# Substitutions in a minibinder against a Pseudomonas CdiI immunity protein

The target is a CdiI immunity protein domain-containing protein from Pseudomonas.

Target sequence: MNPPLTELQQFFGGYFNQDWLEDHPTADNVIGSFLADSDENTIIIVKTEILELIASYTNESDLQKNLLNEQYCYYYYPIEWSSGLLWLHHIINIFDDHLLNARGKH

Starting binder sequence: MIKYKYTKEEVLEMFEERLDRALELNLSEDEFNAELKKIRYDILYKVLEDTVKIAEEPLTEEEKKQIQLYATVVYAKIIRRYRRLYKELQ

In silico complex, binder last:
Amino acid sequence: MNPPLTELQQFFGGYFNQDWLEDHPTADNVIGSFLADSDENTIIIVKTEILELIASYTNESDLQKNLLNEQYCYYYYPIEWSSGLLWLHHIINIFDDHLLNARGKH
Amino acid sequence: MIKYKYTKEEVLEMFEERLDRALELNLSEDEFNAELKKIRYDILYKVLEDTVKIAEEPLTEEEKKQIQLYATVVYAKIIRRYRRLYKELQ
């Protein structure tokens, strides 16, 4: 029996895949595409997993290895972000804004 | 190098067949979201299990994760179109 990919691994490895620039002009566009493609429960699960990463790492080198290797993220965030924690908080902010707008709908 | 049972085009066709049928069912938004999740995982596991079956040597856990990612990437490329089609039918 094969353990499934986590929702976080599918977010990073599926949307930030090896060829992500072929489909998206920017990393924020990738995040927006995931949010448009996903129901609220999935988004909350991924957000929770991102918060767990934030809580688990105080060392940038270890966080970078986790994101790029264990989470299969092919976006090399250091070219745009001074740390993975800053980028992860940026993702959380975008998720929160999306979730707030979704809850404003009937 | 993993020898995949299905090409990405074949995986795409599997998704399209299931997603076309899901659109025809006139599902509520909650039902449609549940159906999309079922379709994603059904096809992920089919691609994984069938690829494992043709392997000449036992696949590592990392290789099994790569097979799942292979199918996940295909899903990610097509799902936005089907969510838009669903909303247009409402």
């Amino acid at each position: 029996m094969n353990p499934p990919l986590t929702e976080l691994q599918q977010f990073f490895g599926g949307y930030f895949n090896q060829d992500w620039l072929e489909d998206h002009p920017t990393a924020d566009n990738v995040i927006g595409s995931f949010l448009a493609d996903s129901d609220e429960n999935t988004i909350i699960i991924v957000k929770t997993e991102i918060l767990e990463l934030i809580a688990s790492y105080t060392n940038e080198s270890d966080l970078q290895k986790n994101l790029l290797n264990e989470q299969y993220c092919y976006y090399y965030y250091p070219i745009e972000w001074s740390s993975g924690l800053l980028w992860l908080h940026h993702i959380i902010n975008i998720f929160d804004d999306h979730l707030l707008n979704a809850r404003g709908k009937h | 190098m993993i020898k995949y049972k299905y090409t990405k085009e074949e995986v795409l066709e599997m998704f399209e067949e299931r997603l076309d049928r899901a659109l025809e069912l006139n599902l509520s938004e909650d039902e449609f979201n549940a159906e999309l999740k079922k379709i994603r995982y059904d096809i992920l596991y089919k691609v994984l299990e069938d690829t494992v079956k043709i392997a000449e040597e036992p696949l590592t856990e990392e290789e099994k994760k790569q097979i799942q990612l292979y199918a996940t990437v295909v899903y990610a490329k097509i799902i936005r179109r089907y969510r838009r089609l669903y909303k247009e039918l409402q």

All structures and outcomes described here come from computation rather than measurement.

## Round 1: Lys77Gly

Assuming the binder acquires Lys77Gly in helix 3, the complex is predicted to be far less stable. Lys77 forms a salt bridge with target Asp23, whereas glycine makes no lasting contact, and binder Gln68 also loses its hydrogen bond to the backbone of target Pro3. Both the missing charge and glycine's low helix propensity may contribute. The starting design remains the running best.

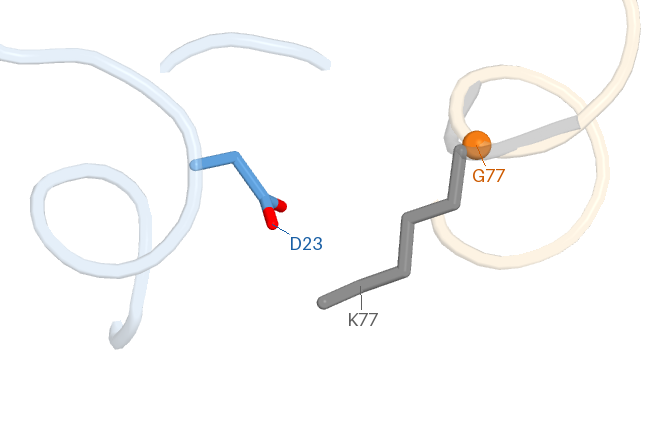
Lys77Gly beside target Asp23, with the old side chain in gray, the new one in orange and the target in blue. Dashes in these pictures mark polar contacts in a single prediction; a bond that most other predictions lack is treated as absent in the text.

## Round 2: Thr72Leu

According to the prediction, Thr72Leu in helix 3 makes the binder better at holding the target. Threonine rests against target Gln10; leucine keeps that contact and reaches target Gly14, while binder Arg40 gains a hydrogen bond to Gln10. The larger nonpolar group probably fills space left open over the glycine. Leu72 is carried forward.

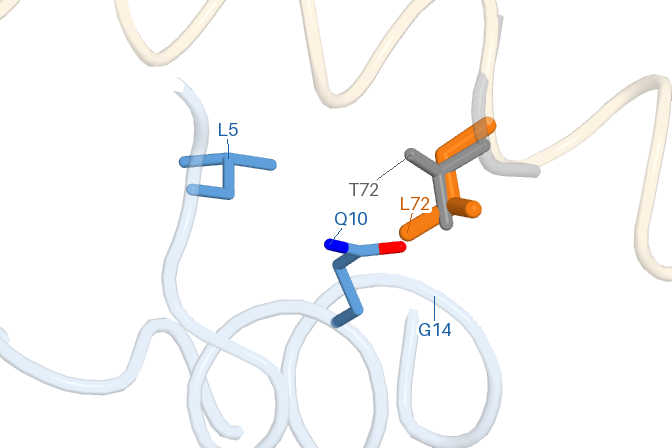
Thr72Leu with target Leu5, Gln10 and Gly14.

## Round 3: Gln68Lys

Within binder helix 3, Gln68Lys greatly decreases predicted affinity. Glutamine touches target Pro4 and Leu5 and hydrogen-bonds to the Leu5 backbone. Lysine stays against Leu5 but bonds instead to target Asn2 and the Pro3 backbone. Although new bonds form elsewhere, binder Tyr41 loses its bonds to target Glu7 and Gln10, and binder Lys64 its bond to Asn2. Among these neighbors, lysine seems to disrupt more than it adds, and it is not kept.

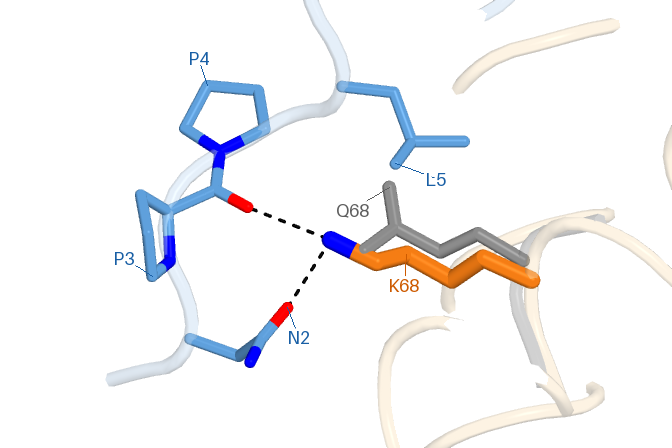
Gln68Lys with target Asn2, Pro3, Pro4 and Leu5.

## Round 4: Glu49Val

Modelled binding under Glu49Val, in helix 2, is severely impaired. Glutamate only grazes target Asn2 and valine has no persistent partner, so direct contacts explain little. The cost may be indirect: binder Tyr41 again loses both hydrogen bonds, even as binder Lys37 engages target Asp39 and Thr42. Glu49 stays.

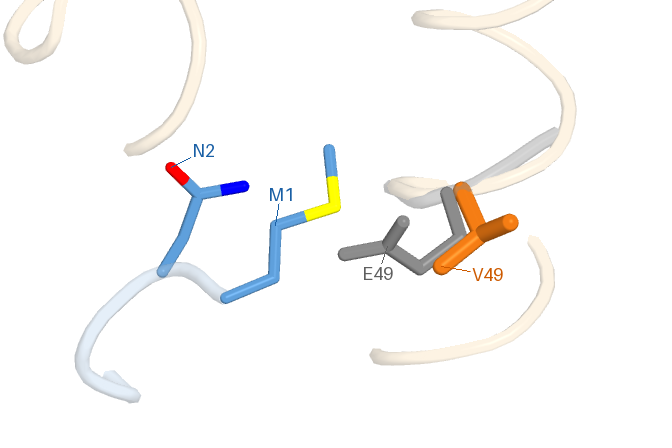
Glu49Val near target Met1 and Asn2.

## Round 5: Glu61Met

Computed affinity after Glu61Met, in helix 3, stands far below that of the running best. Glutamate has no stable target contact, while methionine lies against target Pro4. Nearby packing increases, but binder Asn33 leaves target Asp39, binder Arg40 loses its salt bridge to target Glu7, and binder Lys64 loses its hydrogen bond to target Asn2. How much these losses matter is unclear. The substitution is dropped.

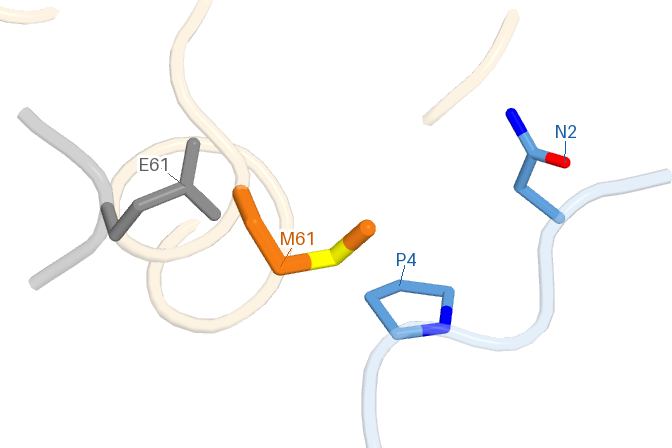
Glu61Met near target Asn2 and Pro4.

## Round 6: Ala76Met

With Ala76Met in helix 3, predicted binding stays about where it was. Alanine contacts target Tyr15, and methionine adds target Gly14. Binder Lys77 gains a salt bridge to target Asp19, among other additions, but the contacts lost in round 5 are lost here too. Gains and losses may cancel, and the running best is unchanged.

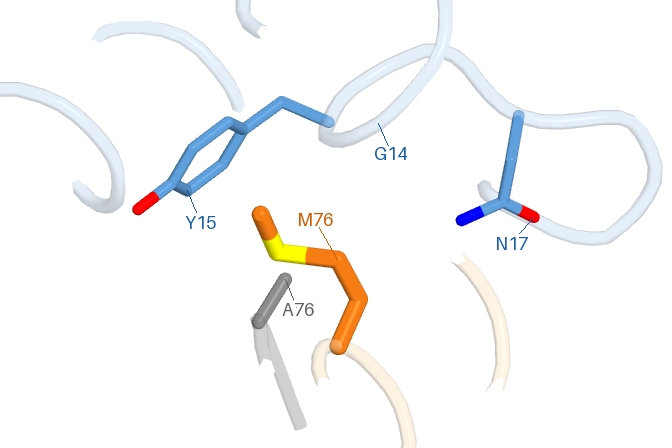
Ala76Met with target Gly14, Tyr15 and Asn17.

## Round 7: Lys64Ala

If the binder acquires Lys64Ala in helix 3, the complex is expected to be about as stable as before. Alanine still touches target Asn2 but cannot supply lysine's hydrogen bond to it, which suggests that this bond is dispensable. The running best keeps Lys64.

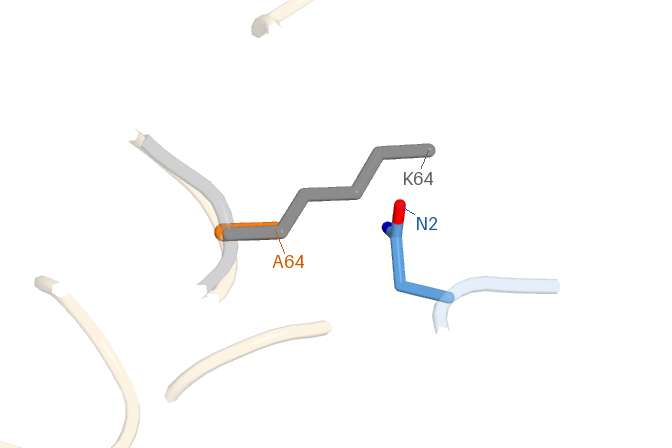
Lys64Ala beside target Asn2.

## Round 8: Tyr41Asn

Tyr41Asn in helix 2 is predicted to make the binder worse at holding the target. Tyrosine leans on target Pro4 and hydrogen-bonds to target Glu7 and Gln10. Asparagine keeps none of these contacts, probably because it is too short. New links from binder Lys37 to target Asp39 and Thr42 do not appear to compensate, and Tyr41 is retained.

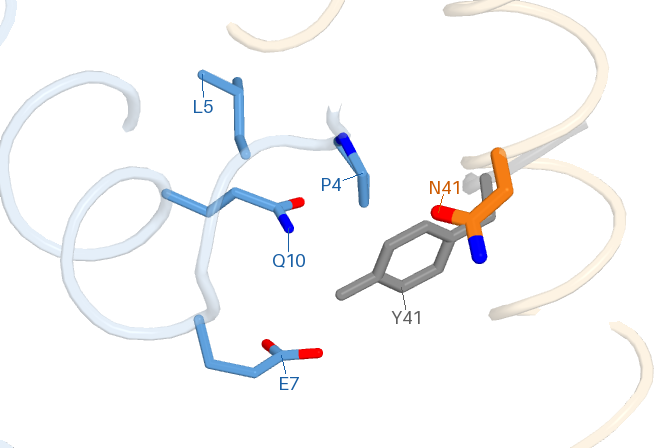
Tyr41Asn with target Pro4, Leu5, Glu7 and Gln10.

## Round 9: Leu44Phe

Within binder helix 2, Leu44Phe increases computed affinity. Leucine scarcely reaches target Gln10, whereas phenylalanine sits against target Pro4. Binder Tyr41, Tyr45 and Lys64 gain contacts with target Pro3, Met1 and Pro4, respectively, although binder Arg40 and Lys64 each lose a hydrogen bond. The broad ring plausibly helps seat the target's proline-containing N-terminus. Phe44 joins the running best.

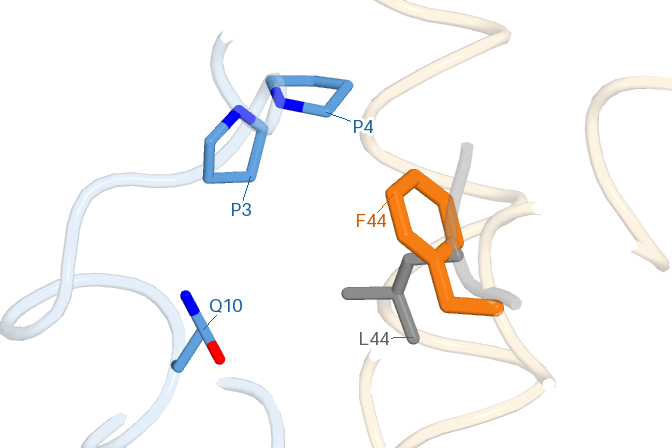
Leu44Phe with target Pro3, Pro4 and Gln10.

## Round 10: Arg80Glu

Predicted binding under Arg80Glu, in helix 3, is essentially preserved. Arginine hydrogen-bonds to target His24 and Ser33, while glutamate merely brushes His24. Binder Tyr41 also loses its bond to target Glu7. Tolerance of a charge reversal suggests that this position contributes little here. Arg80 remains.

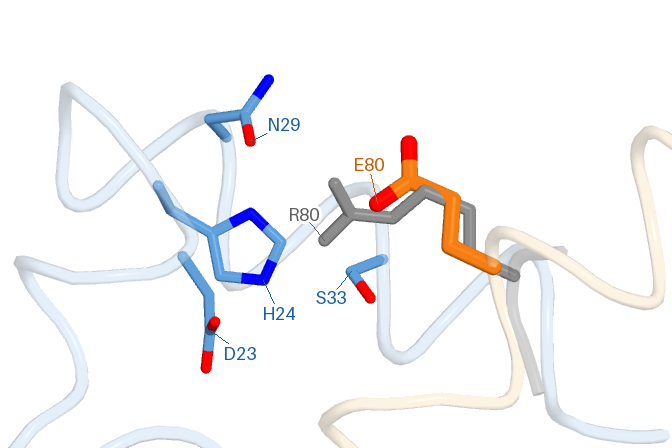
Arg80Glu with target Asp23, His24, Asn29 and Ser33.

## Round 11: Leu69Tyr

Modelled affinity after Leu69Tyr, in helix 3, falls far below that of the running best. Leucine nestles among target Leu5, Gly13 and Tyr72. Tyrosine keeps these contacts and adds hydrogen bonds to the backbones of target Gln9 and Gln71, yet the contacts that binder Tyr41, Tyr45 and Lys64 gained in round 9 disappear. The bulkier side chain may shift how the two proteins meet. Leu69 is kept.

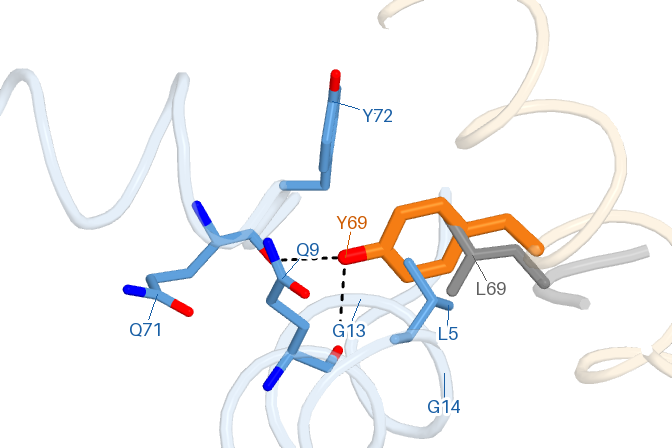
Leu69Tyr with target Leu5, Gln9, Gly13, Gln71 and Tyr72.

## Round 12: Arg83Lys

With Arg83Lys in helix 3, computed binding holds roughly steady. Both side chains rest on target Asp37 and hydrogen-bond to the backbones of target Ala36 and Asp37, so either long, positively charged donor appears to serve. The running best is unchanged.

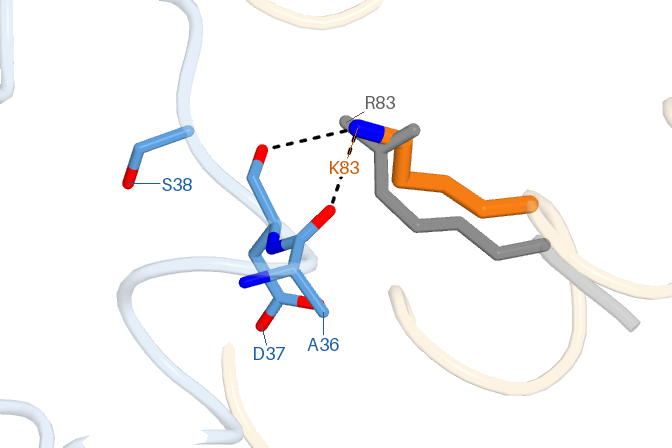
Arg83Lys with target Ala36, Asp37 and Ser38.

## Round 13: Tyr45Met, Glu62Ile, Lys64Leu and Lys65Asn

Assuming the binder acquires Tyr45Met in helix 2 with Glu62Ile, Lys64Leu and Lys65Asn in helix 3, the complex is predicted to be less stable. Met45 gives up tyrosine's hydrogen bond to the backbone of target Met1, and Ile62 gives up glutamate's bond to target Tyr72. Leu64 moves from target Pro4 to Asn2, while Asn65 also leaves Pro4 but gains a bond to Tyr72. Binder Tyr41 loses both hydrogen bonds as well. The loss cannot be assigned to any one substitution, and the set is discarded.

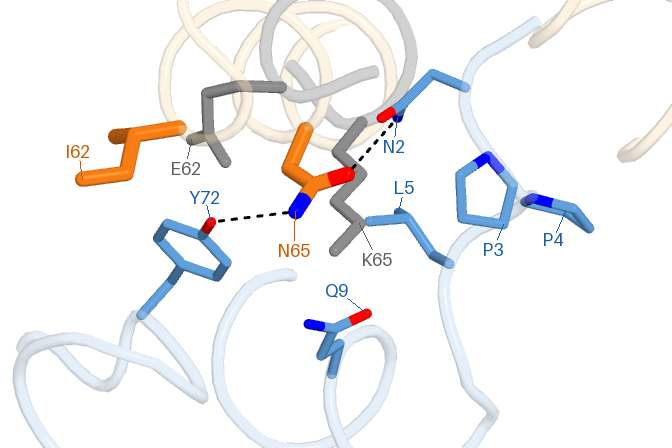
Lys65Asn and Glu62Ile with target Asn2 to Leu5, Gln9 and Tyr72.

## Round 14: Ala76Val

According to the prediction, Ala76Val in helix 3 gives the binder a better hold on the target. Valine keeps alanine's contact with target Tyr15 and adds target Gly14. Methionine reaches the same residues without benefit, so valine's advantage may be a compact shape that leaves other contacts undisturbed. Val76 is carried forward.

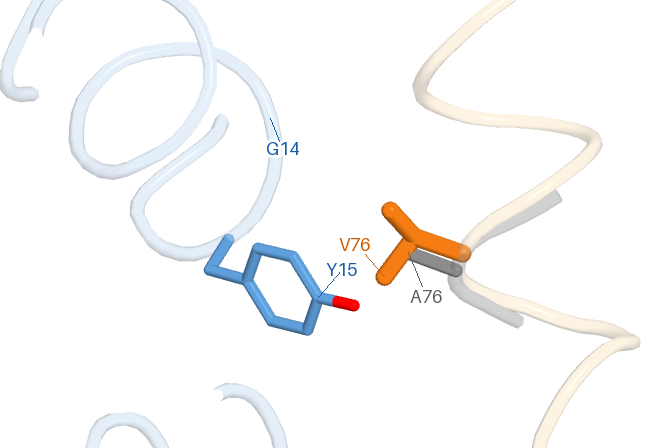
Ala76Val with target Gly14 and Tyr15.

## Round 15: Tyr45Asp, Glu61Asp, Glu62Asp and Gln68Lys

Together, Tyr45Asp in helix 2 and Glu61Asp, Glu62Asp and Gln68Lys in helix 3 increase the binder's predicted affinity. Asp45 trades packing against target Met1 and Pro3 for a hydrogen bond to target Asn2. Asp61 gains contact with Pro3, and Asp62 preserves the bond to target Tyr72. Lys68 again exchanges the bond to the target's Leu5 backbone for bonds to Asn2 and the Pro3 backbone, while binder Phe44 shifts from target Pro4 to Leu5.

Unlike in round 3, binder Tyr41 keeps its hydrogen bonds. The new aspartates or the substitutions adopted since then may accommodate the lysine, but no variant separates these effects. The whole set enters the running best.

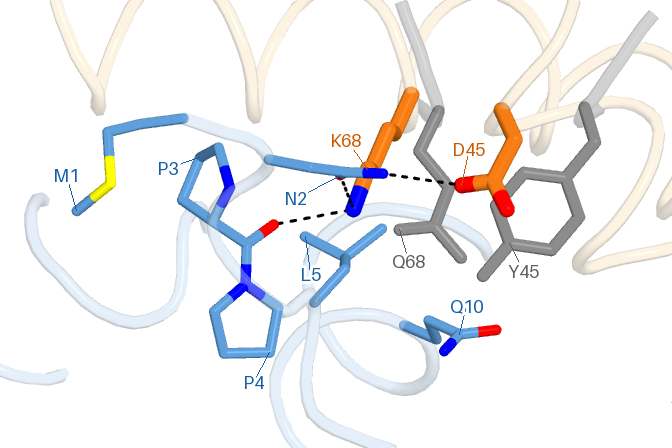
Gln68Lys and Tyr45Asp with target Met1 to Leu5 and Gln10.

## Round 16: Arg80Lys

Expected binding under Arg80Lys, in helix 3, is largely preserved. Lysine keeps the salt bridge to target Asp37 but loses arginine's hydrogen bonds to target Ser33, which again appear unimportant. Arg80 stays in the running best.

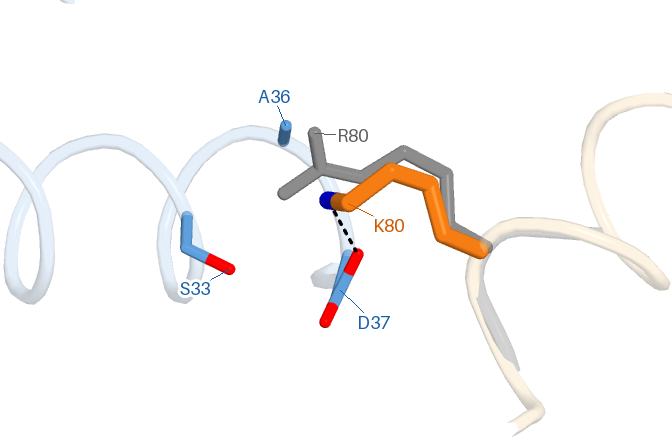
Arg80Lys with target Ser33, Ala36 and Asp37.

## Round 17: Phe44Tyr, Lys68Met, Ile79His and Arg80Trp

After Phe44Tyr in helix 2 and Lys68Met, Ile79His and Arg80Trp in helix 3, computed affinity stands far below that of the running best. Tyr44 and Met68 still touch target Leu5, but the former leaves target Gln10 and the latter cannot make lysine's bonds to target Asn2 and Pro3. His79 adds hydrogen bonds to target Tyr15 and Asp37, while Trp80 forfeits the Asp37 salt bridge and the bonds to target Ser33.

Binder Asp45 and Lys64 also lose their bonds to target Asn2 and Met1. Loss of this polar network is a plausible cause, although no substitution is tested alone. None is kept.

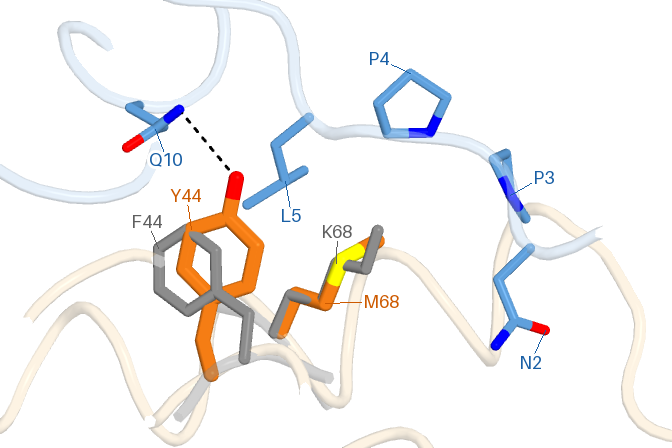
Lys68Met and Phe44Tyr with target Asn2 to Leu5 and Gln10.

## The final design and what the predictions favor

The overall best is the design from round 15, which is predicted to bind far better than the start. It carries Leu44Phe, Tyr45Asp, Glu61Asp, Glu62Asp, Gln68Lys, Thr72Leu and Ala76Val.

Final binder sequence: MIKYKYTKEEVLEMFEERLDRALELNLSEDEFNAELKKIRYDIFDKVLEDTVKIAEEPLTDDEKKQIKLYALVVYVKIIRRYRRLYKELQ

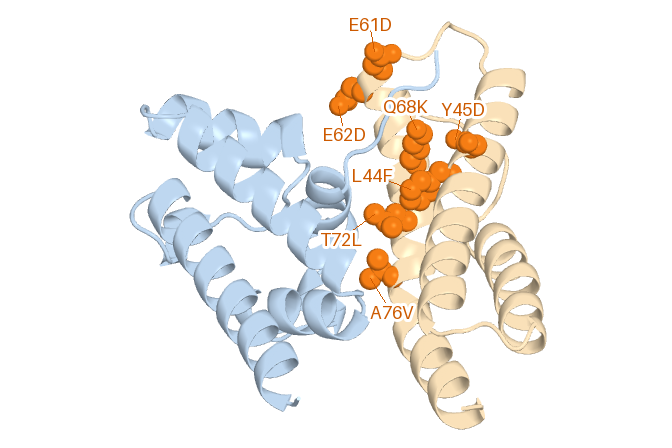
The final complex, with the target in pale blue, the binder in pale orange and side chains that differ from the start as orange spheres.

The predictions favor closely fitted nonpolar side chains at the center of the interface. Binder Leu69, Leu72 and Val76 cover target Leu5, Gln10 and Gly13 to Tyr15, with Phe44 adding an aromatic surface from helix 2. Around them, the favored polar anchors are binder Tyr41, long enough to reach target Glu7 and Gln10, and the positive binder Lys77 opposite target Asp23. At the target's N-terminus, hydrogen bonds from binder Asp45 and Lys68 belong to a favorable combination, although the lysine fares poorly when introduced alone. Binder positions 64, 80 and 83 tolerate the single substitutions tried.

The predictions disfavor glycine at binder position 77, tyrosine at 69, valine at 49 and methionine at 61, along with changes that cost Tyr41 both hydrogen bonds. Added contacts seem to help most when the existing anchors survive.